The target is a HORMA domain-containing protein from Rhabditida.

Target sequence: MTDTKTKGSISLKGSAQLVQEFFHYGINSILYQRGLYPGDTFKREKKYGLTLLVTNDSKLQQFLEPLLKQVEC

Starting binder sequence: SKEIKKALKEFNKADKDPNMKKMGKLLEEAYEEKSSKNKKKIIKLIKLLIKLLTLPKEPYKYEYGGAPFSKEEYKILMEIRDTMKQLN

The two are predicted to dock like this:
Amino acid sequence: MTDTKTKGSISLKGSAQLVQEFFHYGINSILYQRGLYPGDTFKREKKYGLTLLVTNDSKLQQFLEPLLKQVEC
Amino acid sequence: SKEIKKALKEFNKADKDPNMKKMGKLLEEAYEEKSSKNKKKIIKLIKLLIKLLTLPKEPYKYEYGGAPFSKEEYKILMEIRDTMKQLN
């Protein structure tokens, strides 16, 4: 049994930022799986001790920024 | 929350990425204890992701928002945007 906690997960309790990040990575995962973009346009990013998909395509990045409200991340 | 856990369970049936499953656990733990003003909105957002992932693929794409999304995909993404803006 592994109780995986990062400093970020404790400080993010009830946080809108964690919600926004979940949906950011979730949308990227969906776009990868549905094959809308070639798989080599995605990179893996390490956060919360996890390896998560993010797009490296600038058009898609520009589309996703206003969706997620959080430009500074 | 049991409702968030149930919604994430349905999402994990469709998205098999184990890293996304673990990310879902972090979300569940962040909203575990008390009902939150955002709880219903989070559940709605998870259901929109499931709908986005499970839409039928179409042979033609329109370029909505500079990406090759179908009309239905774009509508779902805009609803995600609007719901995200309502988070407290």
């Amino acid at each position: 049994m592994t109780d995986t906690k990062t400093k970020g997960s404790i400080s993010l309790k009830g946080s809108a930022q964690l919600v926004q990040e979940f949906f950011h990575y979730g949308i990227n995962s969906i776009l990868y799986q549905r094959g809308l973009y070639p798989g080599d346009t995605f990179k893996r990013e390490k956060k919360y001790g996890l390896t998560l998909l993010v797009t490296n395509d600038s058009k898609l990045q520009q589309f996703l920024e206003p969706l997620l409200k959080q430009v500074e991340c | 929350s049991k409702e968030i856990k149930k919604a994430l369970k349905e999402f994990n049936k469709a998205d098999k990425d184990p890293n996304m499953k673990k990310m879902g656990k972090l979300l569940e733990e962040a909203y575990e204890e008390k009902s939150s003003k955002n709880k219903k909105k989070i559940i709605k957002l998870i259901k929109l992701l499931i709908k986005l992932l499970t839409l039928p693929k179409e042979p033609y794409k329109y370029e909505y928002g500079g990406a090759p999304f179908s009309k239905e995909e774009y509508k779902i993404l805009m609803e995600i945007r609007d719901t995200m803006k309502q988070l407290n």

All structures and effects described here were computed, and none was measured by experiment.

## L49I

The L49I mutant was predicted to bind about as tightly as the starting design. In helix 3, leucine had rested against the target's F23 and I30, and isoleucine did the same while also reaching G26. The binder's L53 and L55 lost backbone hydrogen bonds to target R34, and its I46 left F23. Either aliphatic shape apparently suited this hydrophobic patch, and leucine stayed.

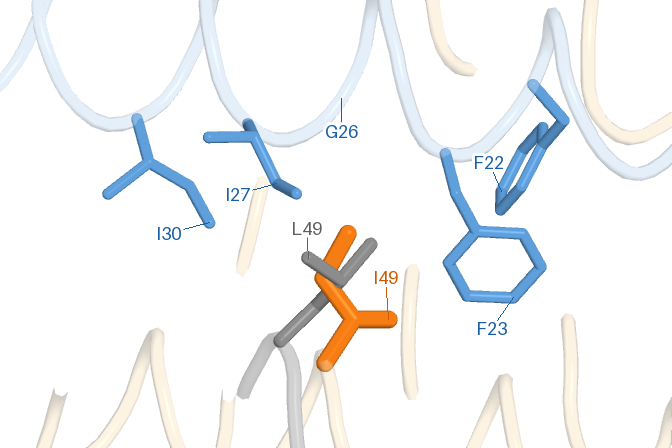
L49I beside target F23, G26 and I30, with the old side chain gray, the new one orange and target residues blue. Throughout, dashed lines are the polar contacts of just the one model drawn; the text follows the consensus of the predictions, so the two can differ.

## K57E

K57E left predicted binding essentially unmoved and was not kept. This loop lysine had lain against target R34 and hydrogen-bonded to its backbone. Glutamate, despite its complementary charge, only grazed the arginine, so the lysine's contacts were probably dispensable.

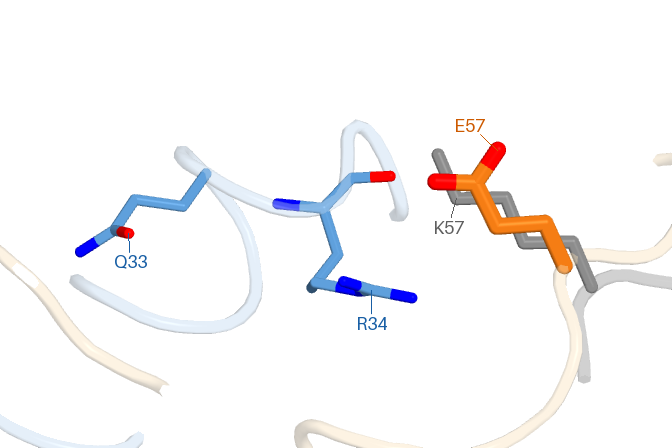
K57E with target Q33 and R34.

## P68I

Predicted affinity improved with P68I, which became the best design so far. Proline in strand 2 had leaned on target Y37, whereas isoleucine made a backbone hydrogen bond to it. Proline has no amide hydrogen to donate, so freeing the backbone is a plausible explanation. Next door, the binder's A67 gained contact with target F63, although its F69 left target L36.

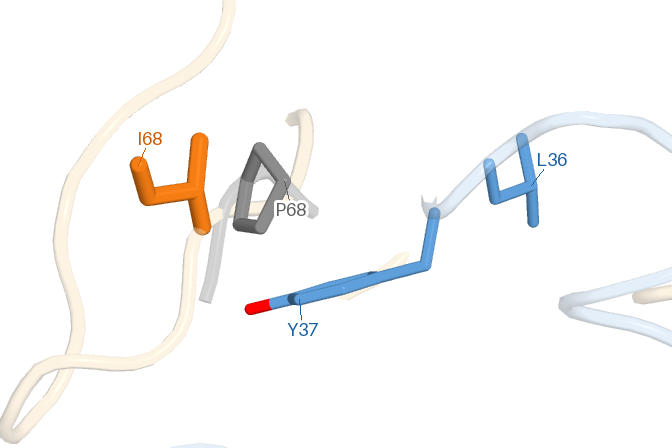
P68I with target L36 and Y37.

## K34M/E73D

The K34M/E73D complex was modelled as about as tight as the best design so far, and neither edit was retained. Binder loop position 34 stayed marginal, brushing target S15 as lysine and V19 as methionine. In helix 4, E73 had touched target L36, while the shorter aspartate formed a salt bridge with R34. The exchange brought no evident net gain.

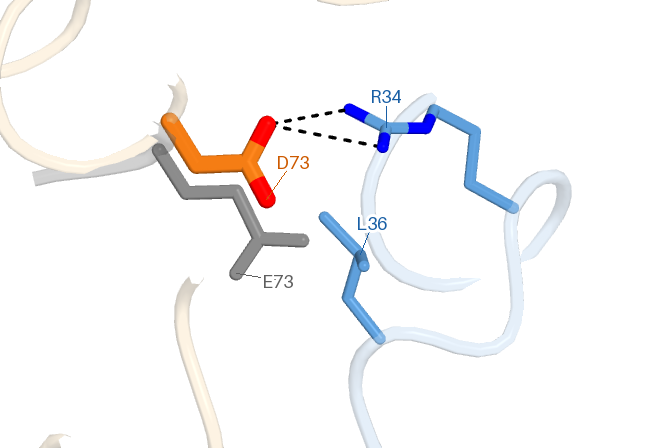
E73D with target R34 and L36.

## L77A/R81A

L77A/R81A impaired predicted binding and was dropped. In helix 4, L77 had covered the target's I27, F63 and L67, and R81 had also lain along L67. A77 reached only F63, and A81 scarcely met L67. Shortening both side chains probably left this hydrophobic surface underfilled, though their shares cannot be separated.

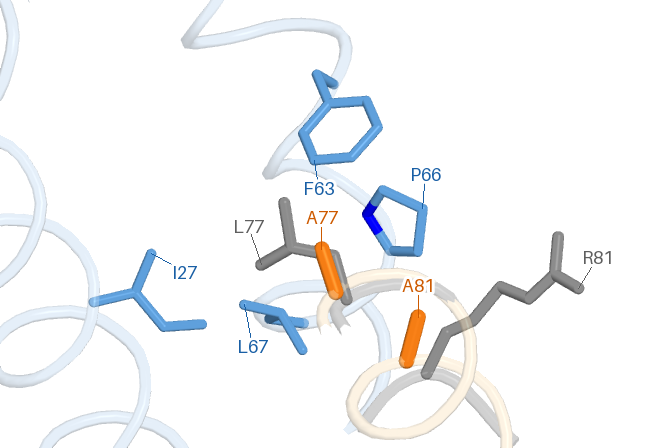
L77A/R81A with target I27, F63 and L67.

## D15N/N19D

With D15N/N19D, predicted affinity rose, and this mutant became the best design so far, with P68I still in place. Binder loop residue 15 hydrogen-bonded to target Q33 before and after. In helix 2, D19 preserved the asparagine's hydrogen bond to the backbone of target T51 and added contact with L50, while the binder's M23 regained target Y25. A closer fit of helix 2 may have helped, but neither edit was tested alone.

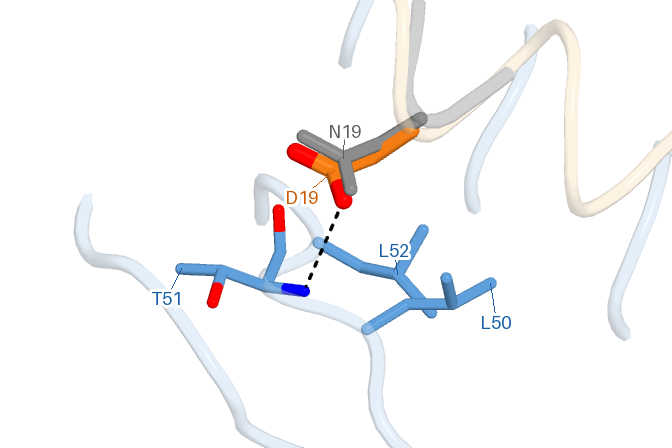
N19D with target L50, T51 and L52.

## K57E/F69V

K57E/F69V was predicted to bind less tightly than the best design so far and was set aside. Binder residue 57 hardly reached target R34 in either form. In strand 2, F69 had sat against the target's aromatic Y37 and F63, and the smaller valine had no lasting contact. Since K57E had been neutral earlier, losing the ring is the likelier cause, although F69V was not tried separately.

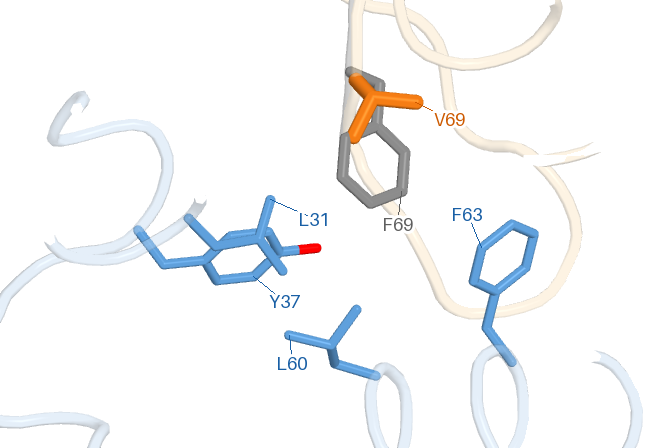
F69V with target L31, Y37, L60 and F63.

## A14L/E29D

A14L/E29D made no real difference to predicted binding and was not adopted. Residue 14 in helix 1 only skimmed target Q33, even as leucine, and residue 29 in helix 2 stayed clear of the target with either acid. Both appeared peripheral to the interface.

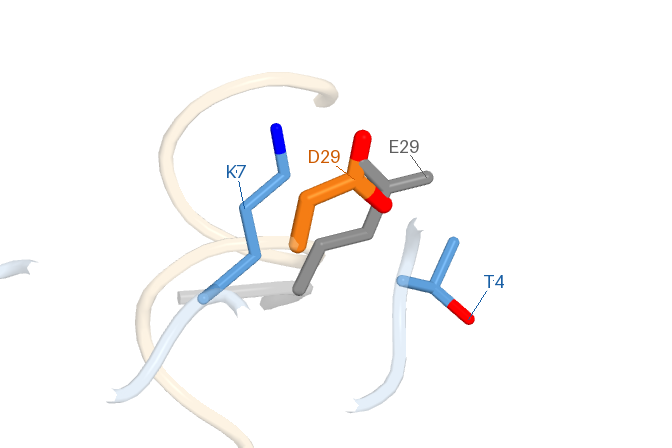
E29D with target T4 and K7.

## L55Q

Predicted affinity fell with L55Q, so the loop leucine stayed. Its backbone hydrogen bond to target R34 survived the edit, and the losses came farther away: the binder's I68 and F69 let go of target Y37, and its M78 of F63. Leucine may help hold the binder in shape, but the local contacts did not explain the result.

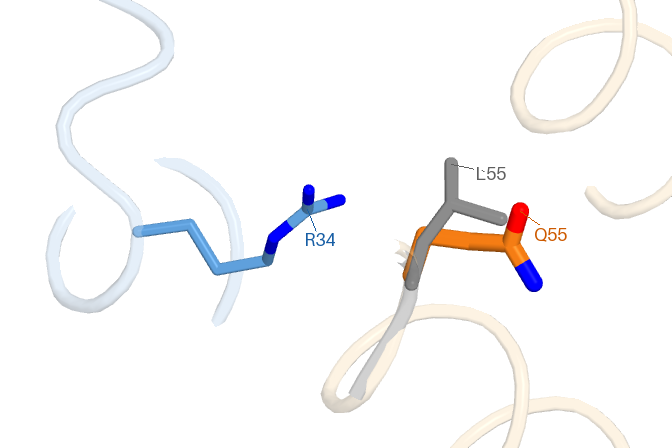
L55Q with target R34.

## Y74V

The Y74V complex was modelled as weaker than the best design so far and was not pursued. From helix 4, tyrosine had reached target F63, whereas valine made no persistent contact. The short, branched side chain presumably could not span the gap, and it is also less comfortable in a helix.

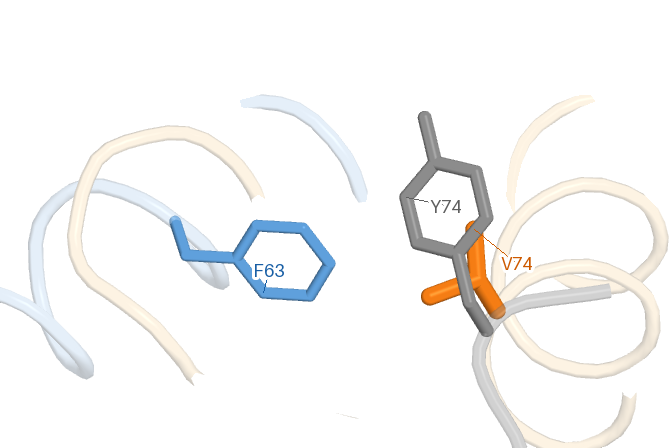
Y74V with target F63.

## L52P

L52P sharply impaired predicted binding and was discarded. Like the leucine in helix 3, proline touched target I30 and made a backbone hydrogen bond to R34. Elsewhere, binder D19 lost its hydrogen bond to target T51, binder F69 left Y37, and binder E73 left L36. Proline interrupts helical hydrogen bonding, so a distortion spreading through the binder is a reasonable guess.

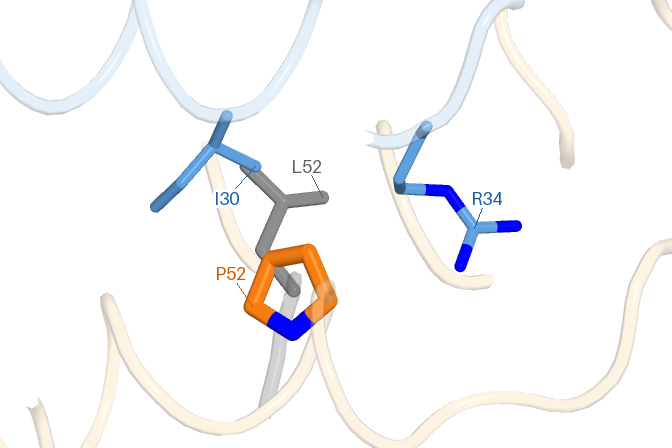
L52P with target I30 and R34.

## I42R/Y64H

Predicted affinity declined for I42R/Y64H, and neither edit was kept. In helix 3, arginine still met target V19 as isoleucine had, but brought a charge to a nonpolar contact. In strand 1, histidine failed to maintain the tyrosine's contact with target F63. Either change could have been responsible.

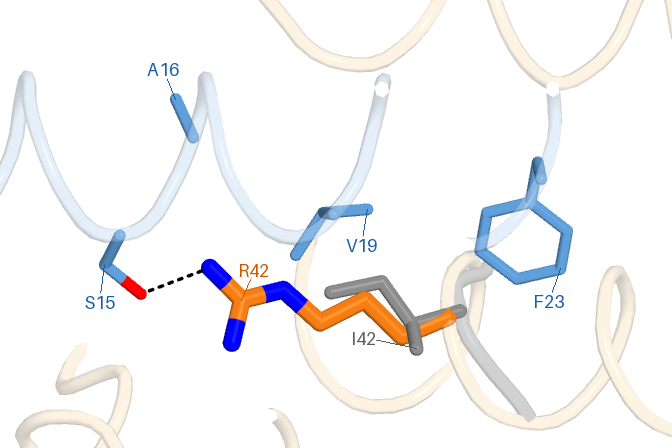
I42R with target S15, A16, V19 and F23.

## F11K/F69Y

F11K/F69Y was predicted to bind far less tightly than the best design so far and was abandoned. F11 in helix 1 had only brushed target I30, while F69 had engaged Y37 and F63. The mutant could not be placed reliably on the target, leaving no new contacts to interpret. A charged lysine or an added hydroxyl might each disturb hydrophobic packing, but the cause remained unresolved.

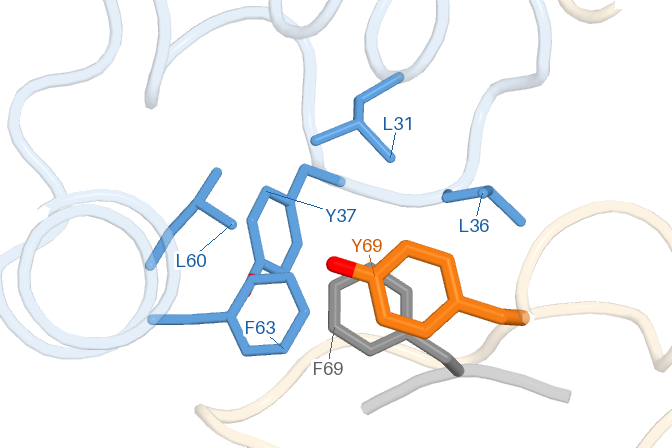
F69Y with target L31, L36, Y37, L60 and F63.

## L45Y

L45Y weakened predicted binding and was not carried forward. Leucine and tyrosine both met target F23 from helix 3, but in the mutant the binder's L77 lost touch with target I27. The bulkier ring may have nudged the neighbouring helix away from its seat.

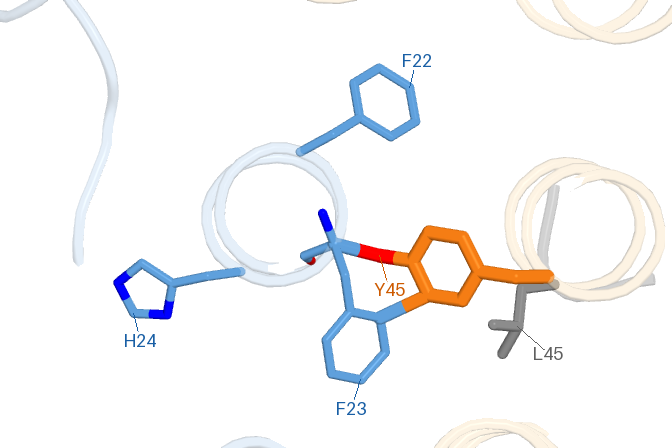
L45Y with target F22, F23 and H24.

## A67S

Predicted affinity dropped with A67S, and alanine was retained. Its methyl group in strand 2 had nestled against the target's L60 and F63, whereas serine made only glancing contact with Y37, K59 and F63. The hydroxyl was probably a poor match for this nonpolar spot.

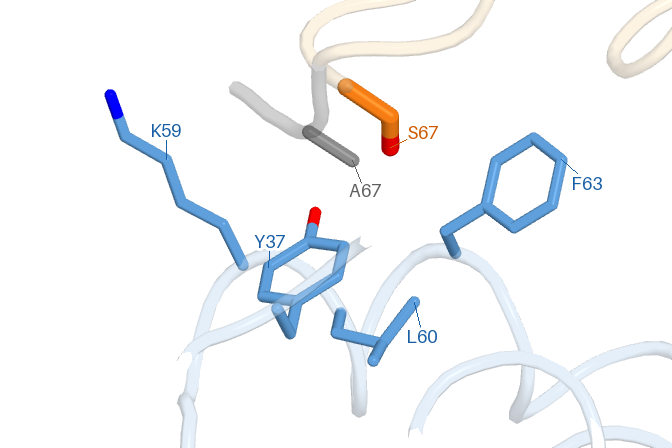
A67S with target Y37, K59, L60 and F63.

## Y64D/E73Y

The Y64D/E73Y complex was predicted to be less tight than the best design so far and was passed over. Y73 kept the glutamate's contact with target L36 and added a hydrogen bond to R34. However, D64 lost the tyrosine's hold on target F63, and binder I68 lost its hydrogen bond to Y37. This echoed the mutant containing Y64H, though position 64 was never changed alone.

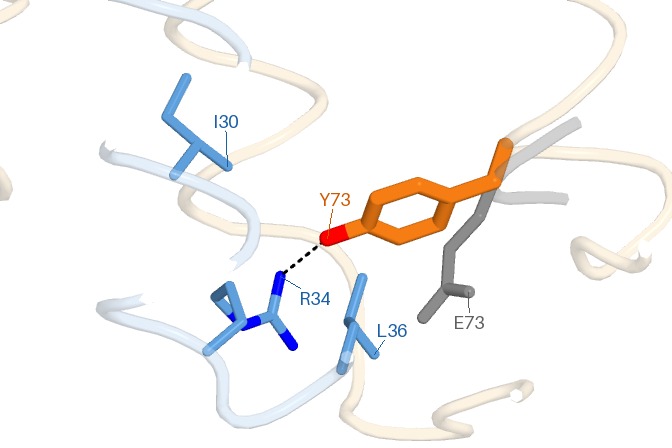
E73Y with target I30, R34 and L36.

## The best design and what the target favors

The best design overall carried D15N/N19D/P68I and was predicted to bind far better than the start.

Final binder sequence: SKEIKKALKEFNKANKDPDMKKMGKLLEEAYEEKSSKNKKKIIKLIKLLIKLLTLPKEPYKYEYGGAIFSKEEYKILMEIRDTMKQLN

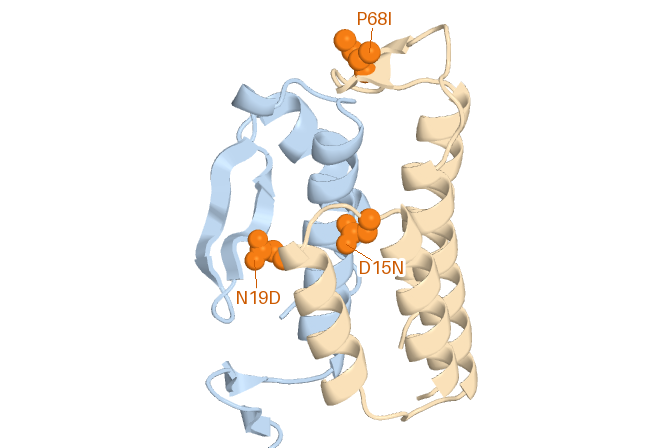
The whole final complex, with the target pale blue, the binder pale orange and the side chains changed from the start as orange spheres.

The predictions favor broad hydrophobic coverage of the target's helices. The binder's M20, M23 and L27 gathered around target F22, while its I42, L45, I46, L49 and L52 covered V19, F23 and I30. Leucine did better than tyrosine at binder position 45, and either leucine or isoleucine served at 49. Around target F63, the predictions favor a small nonpolar binder residue at 67 and an aromatic at 74. Paired edits also suggest keeping the binder's Y64 and F69, and long side chains at 77 and 81.

The favored polar contacts were a backbone hydrogen bond from binder I68, in place of proline, to target Y37, and the binder's N15 and D19 together, engaging target Q33 and T51. New side-chain bonds to target R34 never accompanied a predicted gain. The models argue against proline at binder position 52, glutamine at 55, and shrinking or adding polarity to the side chains that surround target F63.